The target is a ribonuclease from Katanobacteria.

Target sequence: MNRLSFEHNLFNKGVELIAGVDEVGRGALAGPMVAGAVILDKNVLLRVHEILTNNDVVPAEVQELQKYTLIKDSKLLTPKKREGLAGFIKSVCVSWSVFQISPQEIDTYNIPSCTQKAFYGVIKGLSVQPDHILTDAFRITAFPELIQTNIVGGDNLSLTIGAASIVAKVFRDSLMMDLSTDPTYACYEFYRHKGYGTKLHFAKIAQYGISPLHRKSFIL

Starting minibinder: ELVLSQLLSHDNARGEYTITLFDADEEIYSAPVDPSDDSFIDVRGLRLRLRRNKDDPYFVIVERR

The two are predicted to dock like this:
């Protein structure tokens, strides 16, 4: 089964617009949690499905279709390749969106509630509303079961979820890089660990204390 | 205290970014934005600056009134 099998089956049932949804930064000690959503063009995905099914050699005039085959779980990509694919996805998709949940919101509420808010918001933010939603395991409680498919390991099994994963990951990584240059937060060196609980990050917290970007509920 | 979240959306057909801001569950701002523009908005007694995160816009708090 190729990574467009879920999409292809939905298209065969008359679905036209499929959104993939994923999140990044759920387990970080600092910075936002980010959800991403992407809708890719149906006709292009049908074409890519044929290529993946038949192992076809892609003609030069459709070389961009080959780039779709490189879309996979964002954690499996080098940073440079991930950034290039994020740029590609944003340039060819129907619509994309990202939703940031602050450390303060995570502390005030809880990860399950924040995740639901982010997933709902990132879908509502799309420029067109999808006919069907593919998620990485989680059900979005605000949407009917009939219009969503919740796939365990979905970022590996669905190219569309993989695209959302890449967009969210690149957005969050770039945000943490930007925060690293802020004099208020530079001491934490977020560019090295992106806010995750590495030895370096814990050492910085022990040395400088926590900041407004830190999730107090995760640390104290 | 402010419990800020941000939704950034992009419509490729129109080439348009829109940012929506929430204080917890309450929408407090929503408008199209130009990612090349260096702009400020005032909301809920805070001044927010539009920054560019490489390719994408987002707001940061600059000062409290």
């Amino acid at each position: 089964m190729n990574r467009l099998s879920f999409e292809h089956n939905l298209f065969n049932k008359g679905v036209e617009l499929i959104a993939g949804v994923d999140e990044v930064g759920r387990g970080a000690l600092a910075g936002p949690m980010v959800a991403g959503a992407v809708i890719l063009d149906k006709n292009v995905l049908l074409r890519v499905h044929e290529i993946l099914t038949n192992n076809d050699v892609v003609p030069a005039e459709v070389q961009e279709l080959q780039k779709y085959t490189l879309i996979k779980d964002s954690k499996l990509l080098t940073p440079k390749k991930r950034e290039g694919l994020a740029g590609f996805i944003k340039s060819v998709c129907v619509s994309w969106s990202v939703f940031q949940i602050s450390p303060q919101e995570i502390d005030t509420y809880n990860i399950p509630s924040c995740t639901q808010k982010a997933f709902y918001g990132v879908i509502k933010g799309l420029s067109v509303q999808p006919d069907h939603i593919l998620t990485d395991a989680f059900r979005i409680t605000a949407f009917p079961e009939l219009i969503q498919t919740n796939i365990v390991g979905g970022d590996n099994l669905s190219l569309t979820i993989g695209a959302a994963s890449i967009v969210a990951k690149v957005f969050r990584d770039s945000l943490m890089m930007d925060l690293s240059t802020d004099p208020t937060y530079a001491c934490y060196e977020f560019y090295r660990h992106k806010g995750y609980g590495t030895k370096l990050h814990f050492a910085k917290i022990a040395q400088y204390g926590i900041s407004p970007l830190h999730r107090k509920s995760f640390i104290l | 205290e402010l419990v800020l979240s941000q939704l950034l959306s992009h419509d490729n057909a129109r080439g348009e970014y829109t940012i929506t801001l929430f204080d917890a569950d309450e929408e407090i701002y929503s408008a199209p934005v130009d990612p090349s523009d260096d702009s400020f908005i005032d909301v809920r007694g805070l001044r927010l600056r539009l920054r560019r995160n490489k390719d994408d816009p987002y707001f940061v708090i600059v000062e409290r009134r």

All structures and binding outcomes here are computed predictions, and none has been measured.

## Y58→R

The binder's Y58 rests against the target's L175 and hydrogen-bonds to its D178. Would arginine make a better partner for that aspartate?

Computed binding goes down sharply, and the starting design remains the parent sequence. The variant cannot be placed reliably on the target, so its contacts are unknown. Possibly a flexible, charged chain cannot replace a ring that offers both nonpolar surface and a hydrogen bond.

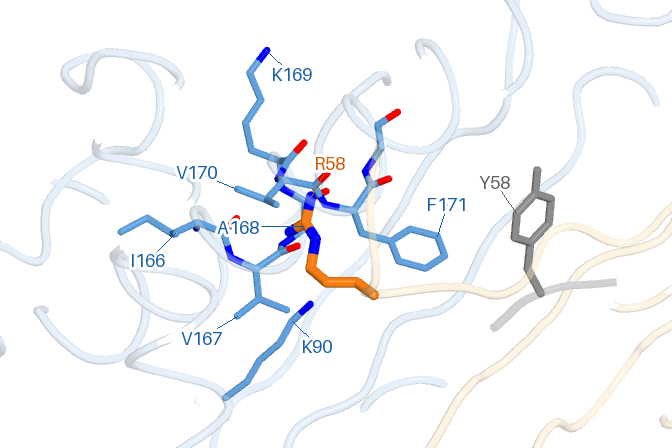
Y58→R overlaid on the parent's pose, with the old side chain gray, the new one orange and target residues, including K90, V170 and F171, blue. In every panel, a dashed line is a polar contact in that particular model; the text goes by what most predictions agree on, which may be fewer bonds.

## D11→S + F22→V

On the binder, D11 touches target S127 and F22 meets target F99. What happens when both shrink?

The variant comes out far behind in the prediction, with no dependable binding arrangement. Losing the contact between two aromatic rings is a plausible cause, but either mutation could be responsible.

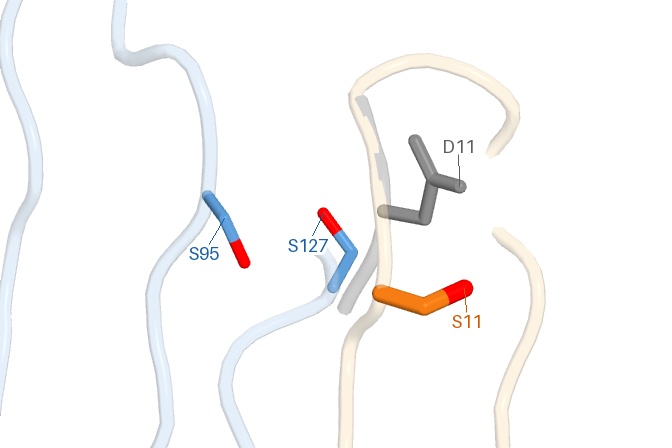
D11→S overlaid on the parent's pose, near target S95 and S127.

## Q6→W

Q6, in the binder's first strand, pairs its backbone with that of target Q100. How does a bulky tryptophan fare here?

It is predicted to bind more weakly. W6 keeps the pairing and adds a hydrogen bond and packing with Q100. Contacts shift elsewhere, however, and the losses, including the salt bridge from binder K54 to target E83, may outweigh the gains.

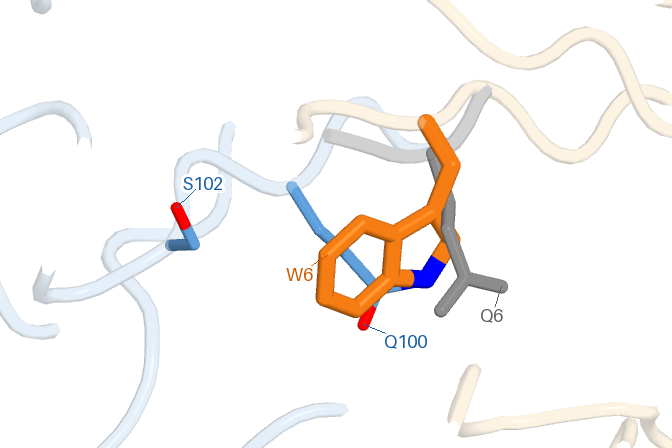
Q6→W beside target Q100 and S102.

## N53→G + D56→S

Binder N53 lies against target S174 and L175, while binder D56 forms a salt bridge with target K90 and touches W96 and F171. Can smaller residues do these jobs?

Computed binding goes down. G53 has no lasting contact, and S56 keeps only F171. Lost packing and lost charge pairing could both contribute.

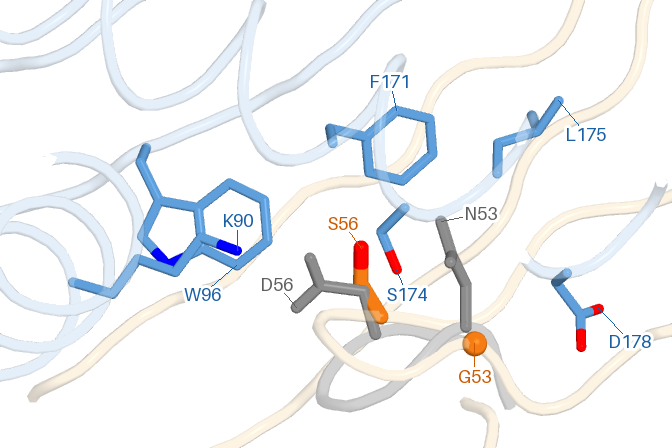
N53→G + D56→S with target K90, W96, F171, S174 and L175.

## V3→I + L4→Y

Near the binder's N-terminus, V3 touches target E105, and the L4 backbone hydrogen-bonds to target S102. Do larger side chains make a difference?

The prediction is about level, and the parent sequence stays. I3 now makes a backbone bond to S102, which Y4 only grazes. The binder's first two residues find new contacts while its S5 loses a hydrogen bond to target K117, so the changes may cancel.

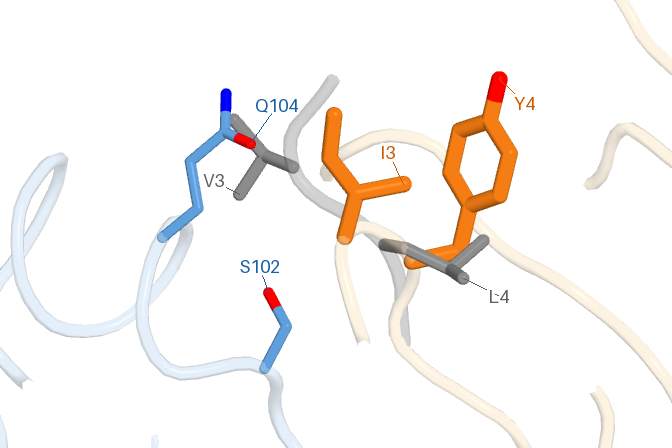
V3→I + L4→Y near target S102 and Q104, with the parent overlaid on the new pose.

## H10→Y + P57→Y

Binder H10 lies against target W96 and hydrogen-bonds to both S95 and W96, whereas binder P57 has no consistent partner. What do two tyrosines bring?

This variant is predicted to bind more tightly and becomes the parent sequence. Y10 leans on W96 without the histidine's hydrogen bonds, and Y57 just brushes target F171. The larger ring may suit W96, or removing proline may help the binder's last strand, but neither mutation can be credited alone.

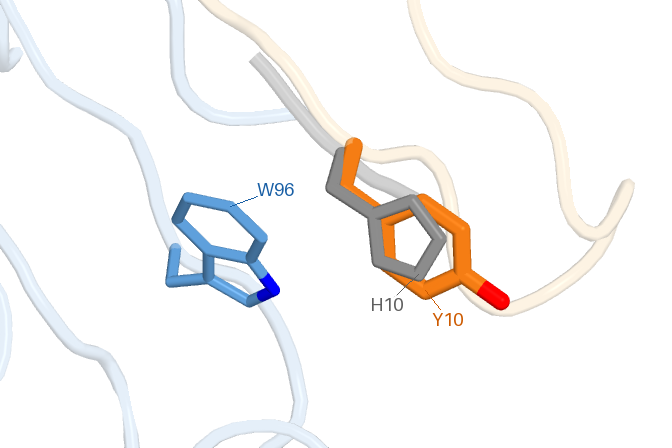
H10→Y beside target W96.

## R51→K

The binder's R51 forms a salt bridge with target D178. Does it matter which residue supplies the positive charge?

Lysine is predicted to be tolerated, with no clear gain, so R51 stays. K51 preserves the salt bridge, which suggests that charge matters more here than shape.

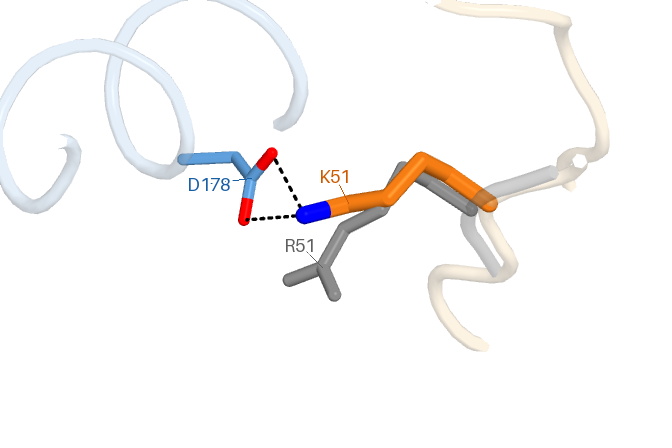
R51→K beside target D178.

## Q6→N

In the current parent, binder Q6 rests against target Q100 as well as pairing with its backbone. What if the same amide sits on a chain one carbon shorter?

Computed binding falls steeply. N6 retains both interactions and even adds a hydrogen bond to Q100, so the contacts do not explain the drop.

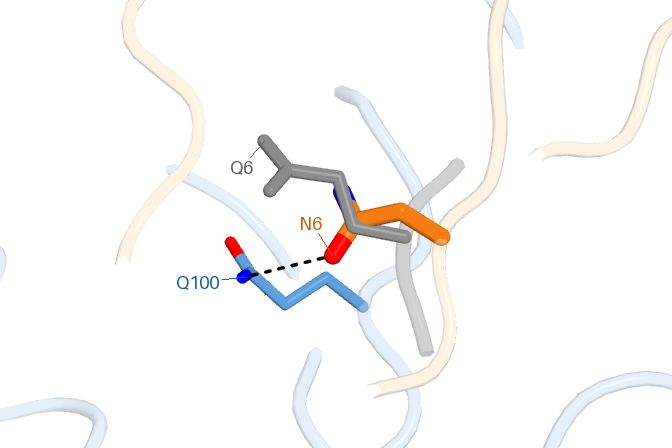
Q6→N beside target Q100.

## D56→Q

Binder D56 pairs its charge with target K90 and touches target F171. Could a longer, neutral side chain serve instead?

The variant comes out behind in the prediction. Q56 stays against F171 and hydrogen-bonds to its backbone and to target S174, while binder D55 takes over the bridge to K90. A charge at position 56 itself may be worth more than these replacements, though binder D25 also loses its bridge to target K117.

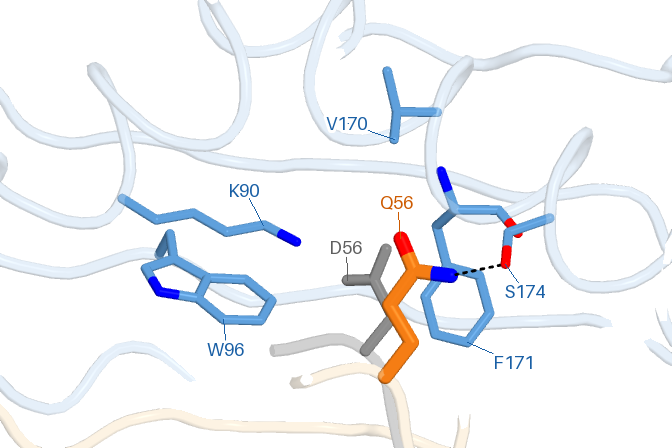
D56→Q among target K90, W96, V170, F171 and S174.

## V3→L

The binder's V3 now sits against E105 and T108 on a target helix. How does leucine compare?

The mutation is predicted to be advantageous and joins the parent sequence. L3 keeps both contacts and extends to target Q104 and Y109, and binder E1 also meets Q104. Leucine's longer reach probably lets it cover more of the helix surface.

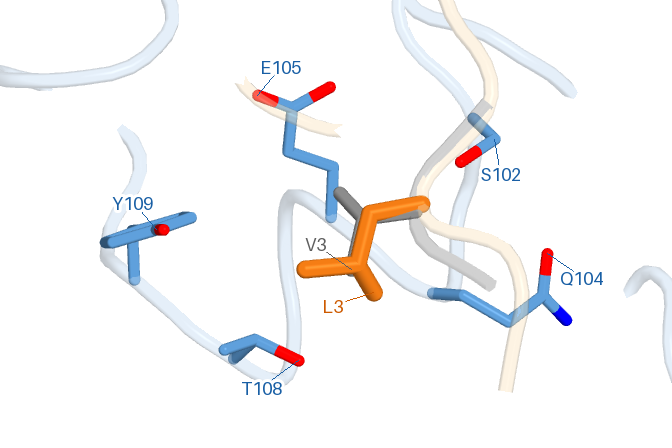
V3→L with target Q104, E105, T108 and Y109.

## D42→E

D42, in the binder's fourth strand, makes no sustained contact with the target. Does lengthening it have any effect?

Computed binding hardly moves, and D42 is kept. E42 finds no partner either, as might be expected of a conservative change away from the interface.

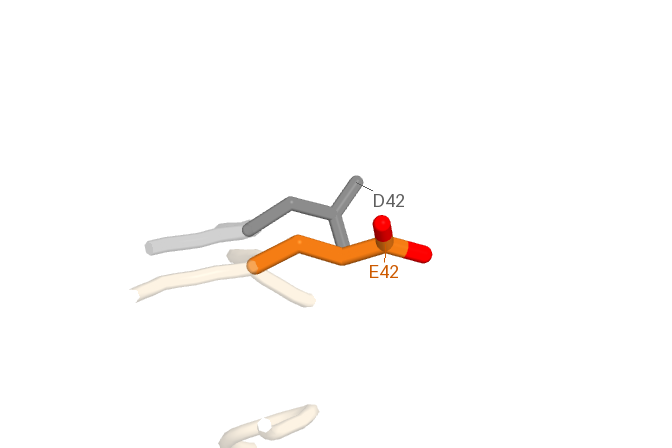
D42→E, with no target residue close enough to show.

## G15→K

G15, in the binder's second strand, also lacks a target partner. What comes of adding a long, positive side chain?

The variant roughly ties with the parent in the prediction and is not carried forward. K15 seems too distant to engage the target, and binder N12 loses a hydrogen bond to target V94 at little apparent cost.

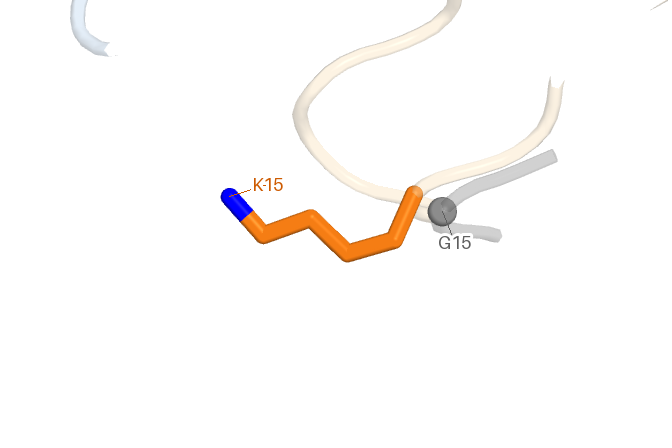
G15→K, with no target residue within drawing range.

## L7→S

Binder L7 nestles against target F99 and G125. Would a small polar residue suit this spot?

Serine is predicted to bind more weakly. S7 still touches F99 but no longer reaches G125, and contacts rearrange along the strand, with binder L4 losing its backbone pairing to target S102. Leucine's nonpolar bulk likely helps seat the strand.

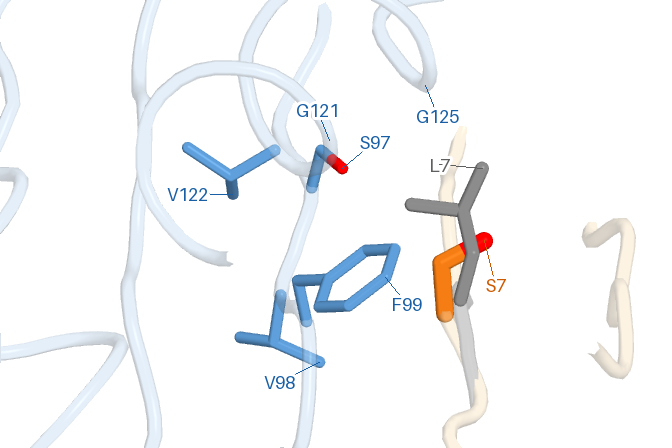
L7→S near target F99, G121, V122 and G125.

## D56→H

The parent's D56 still bridges to target K90 beside target F171. Can a histidine ring satisfy both neighbors?

The change is predicted to be very damaging. H56 hydrogen-bonds to K90 and contacts target V170 and F171, but the salt bridge is gone, and binder L8 loses touch with F171. Serine, glutamine and histidine all remove the negative charge, pointing to it as the likely requirement.

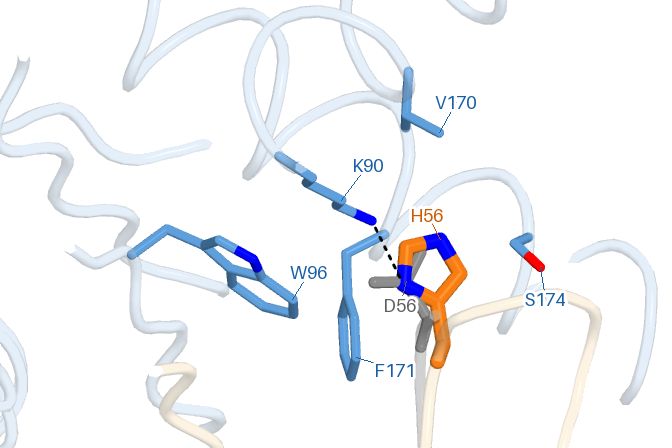
D56→H among target K90, W96, V170, F171 and S174.

## L7→I + N12→F

Binder L7 contacts target F99 and G125, and binder N12 hydrogen-bonds from a loop to the target backbone at C93 and V94. What follows from an isomer at one position and an aromatic ring at the other?

Computed binding goes down a long way. F12 holds no stable contact, I7 turns up against target F218, and binder F22 leaves F99. The binder appears to have shifted on the target, though the blame cannot be assigned to one mutation.

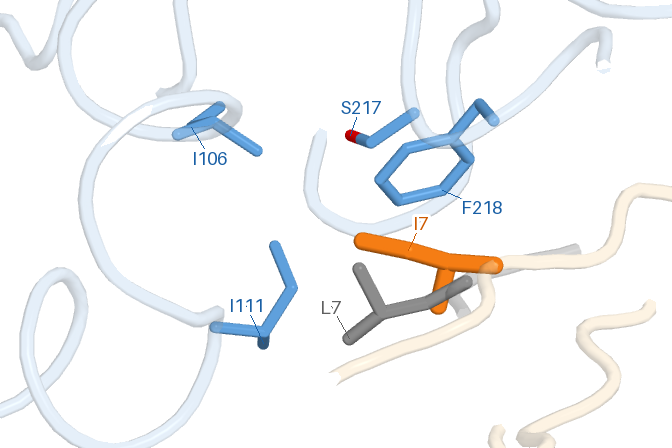
L7→I near target I106, I111, S217 and F218, with the parent overlaid on the new pose.

## Q6→L

Binder Q6 lies alongside target Q100, bonded backbone to backbone. Can a nonpolar residue of similar size take its place?

Leucine comes out far behind in the prediction. L6 keeps the Q100 contacts, while farther away the binder gains backbone bonds and loses some packing at N53 and D56. Every replacement tried for Q6 preserves the pairing, so the preference for glutamine remains unexplained.

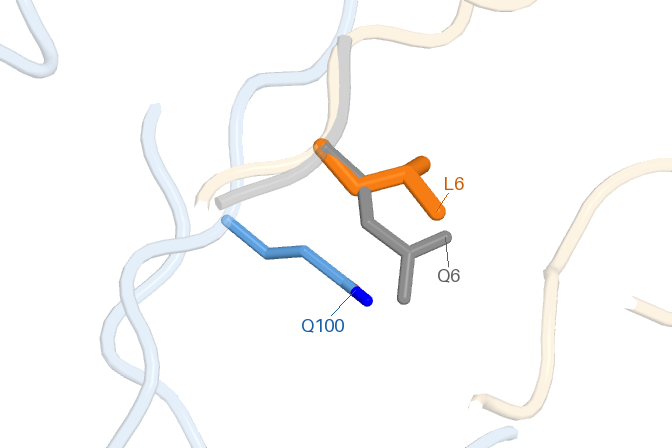
Q6→L beside target Q100.

## What the target favors

The best design carries V3→L + H10→Y + P57→Y and is predicted to bind far more tightly than the starting one, with a confidently modelled interface.

Final sequence: ELLLSQLLSYDNARGEYTITLFDADEEIYSAPVDPSDDSFIDVRGLRLRLRRNKDDYYFVIVERR

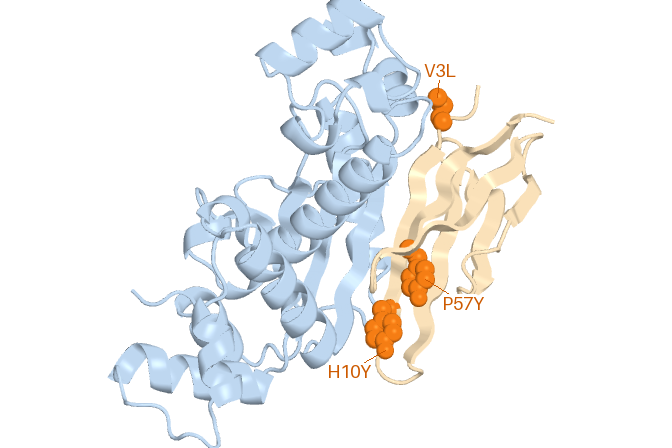
The final complex, with the target pale blue, the binder pale orange and the side chains from V3→L + H10→Y + P57→Y as orange spheres.

The predictions favor a binder whose first strand pairs with the target backbone, joining binder positions 4, 6 and 8 to target S102, Q100 and V98. Along this stretch they prefer leucine at 3 against the target's Q104–Y109 helix surface, glutamine at 6, and leucine at 7 against target F99 and G125. Tyrosine at 10, facing target W96, is supported only together with tyrosine at 57.

At a second patch, they favor aspartate at binder position 56 for target K90, tyrosine at 58 for target F171, L175 and D178, and either arginine or lysine at 51 for D178. The mutations tried away from the interface, at 15 and 42, change little.

The predictions argue against neutralizing the binder's D56, replacing its Q6, shrinking L7 to serine or putting arginine at 58. Binder D11, N12, F22 and N53 also look worth keeping, although each was changed only alongside another mutation. An extra hydrogen bond is not reason enough to accept a mutation, since several variants gain one while their computed binding goes down.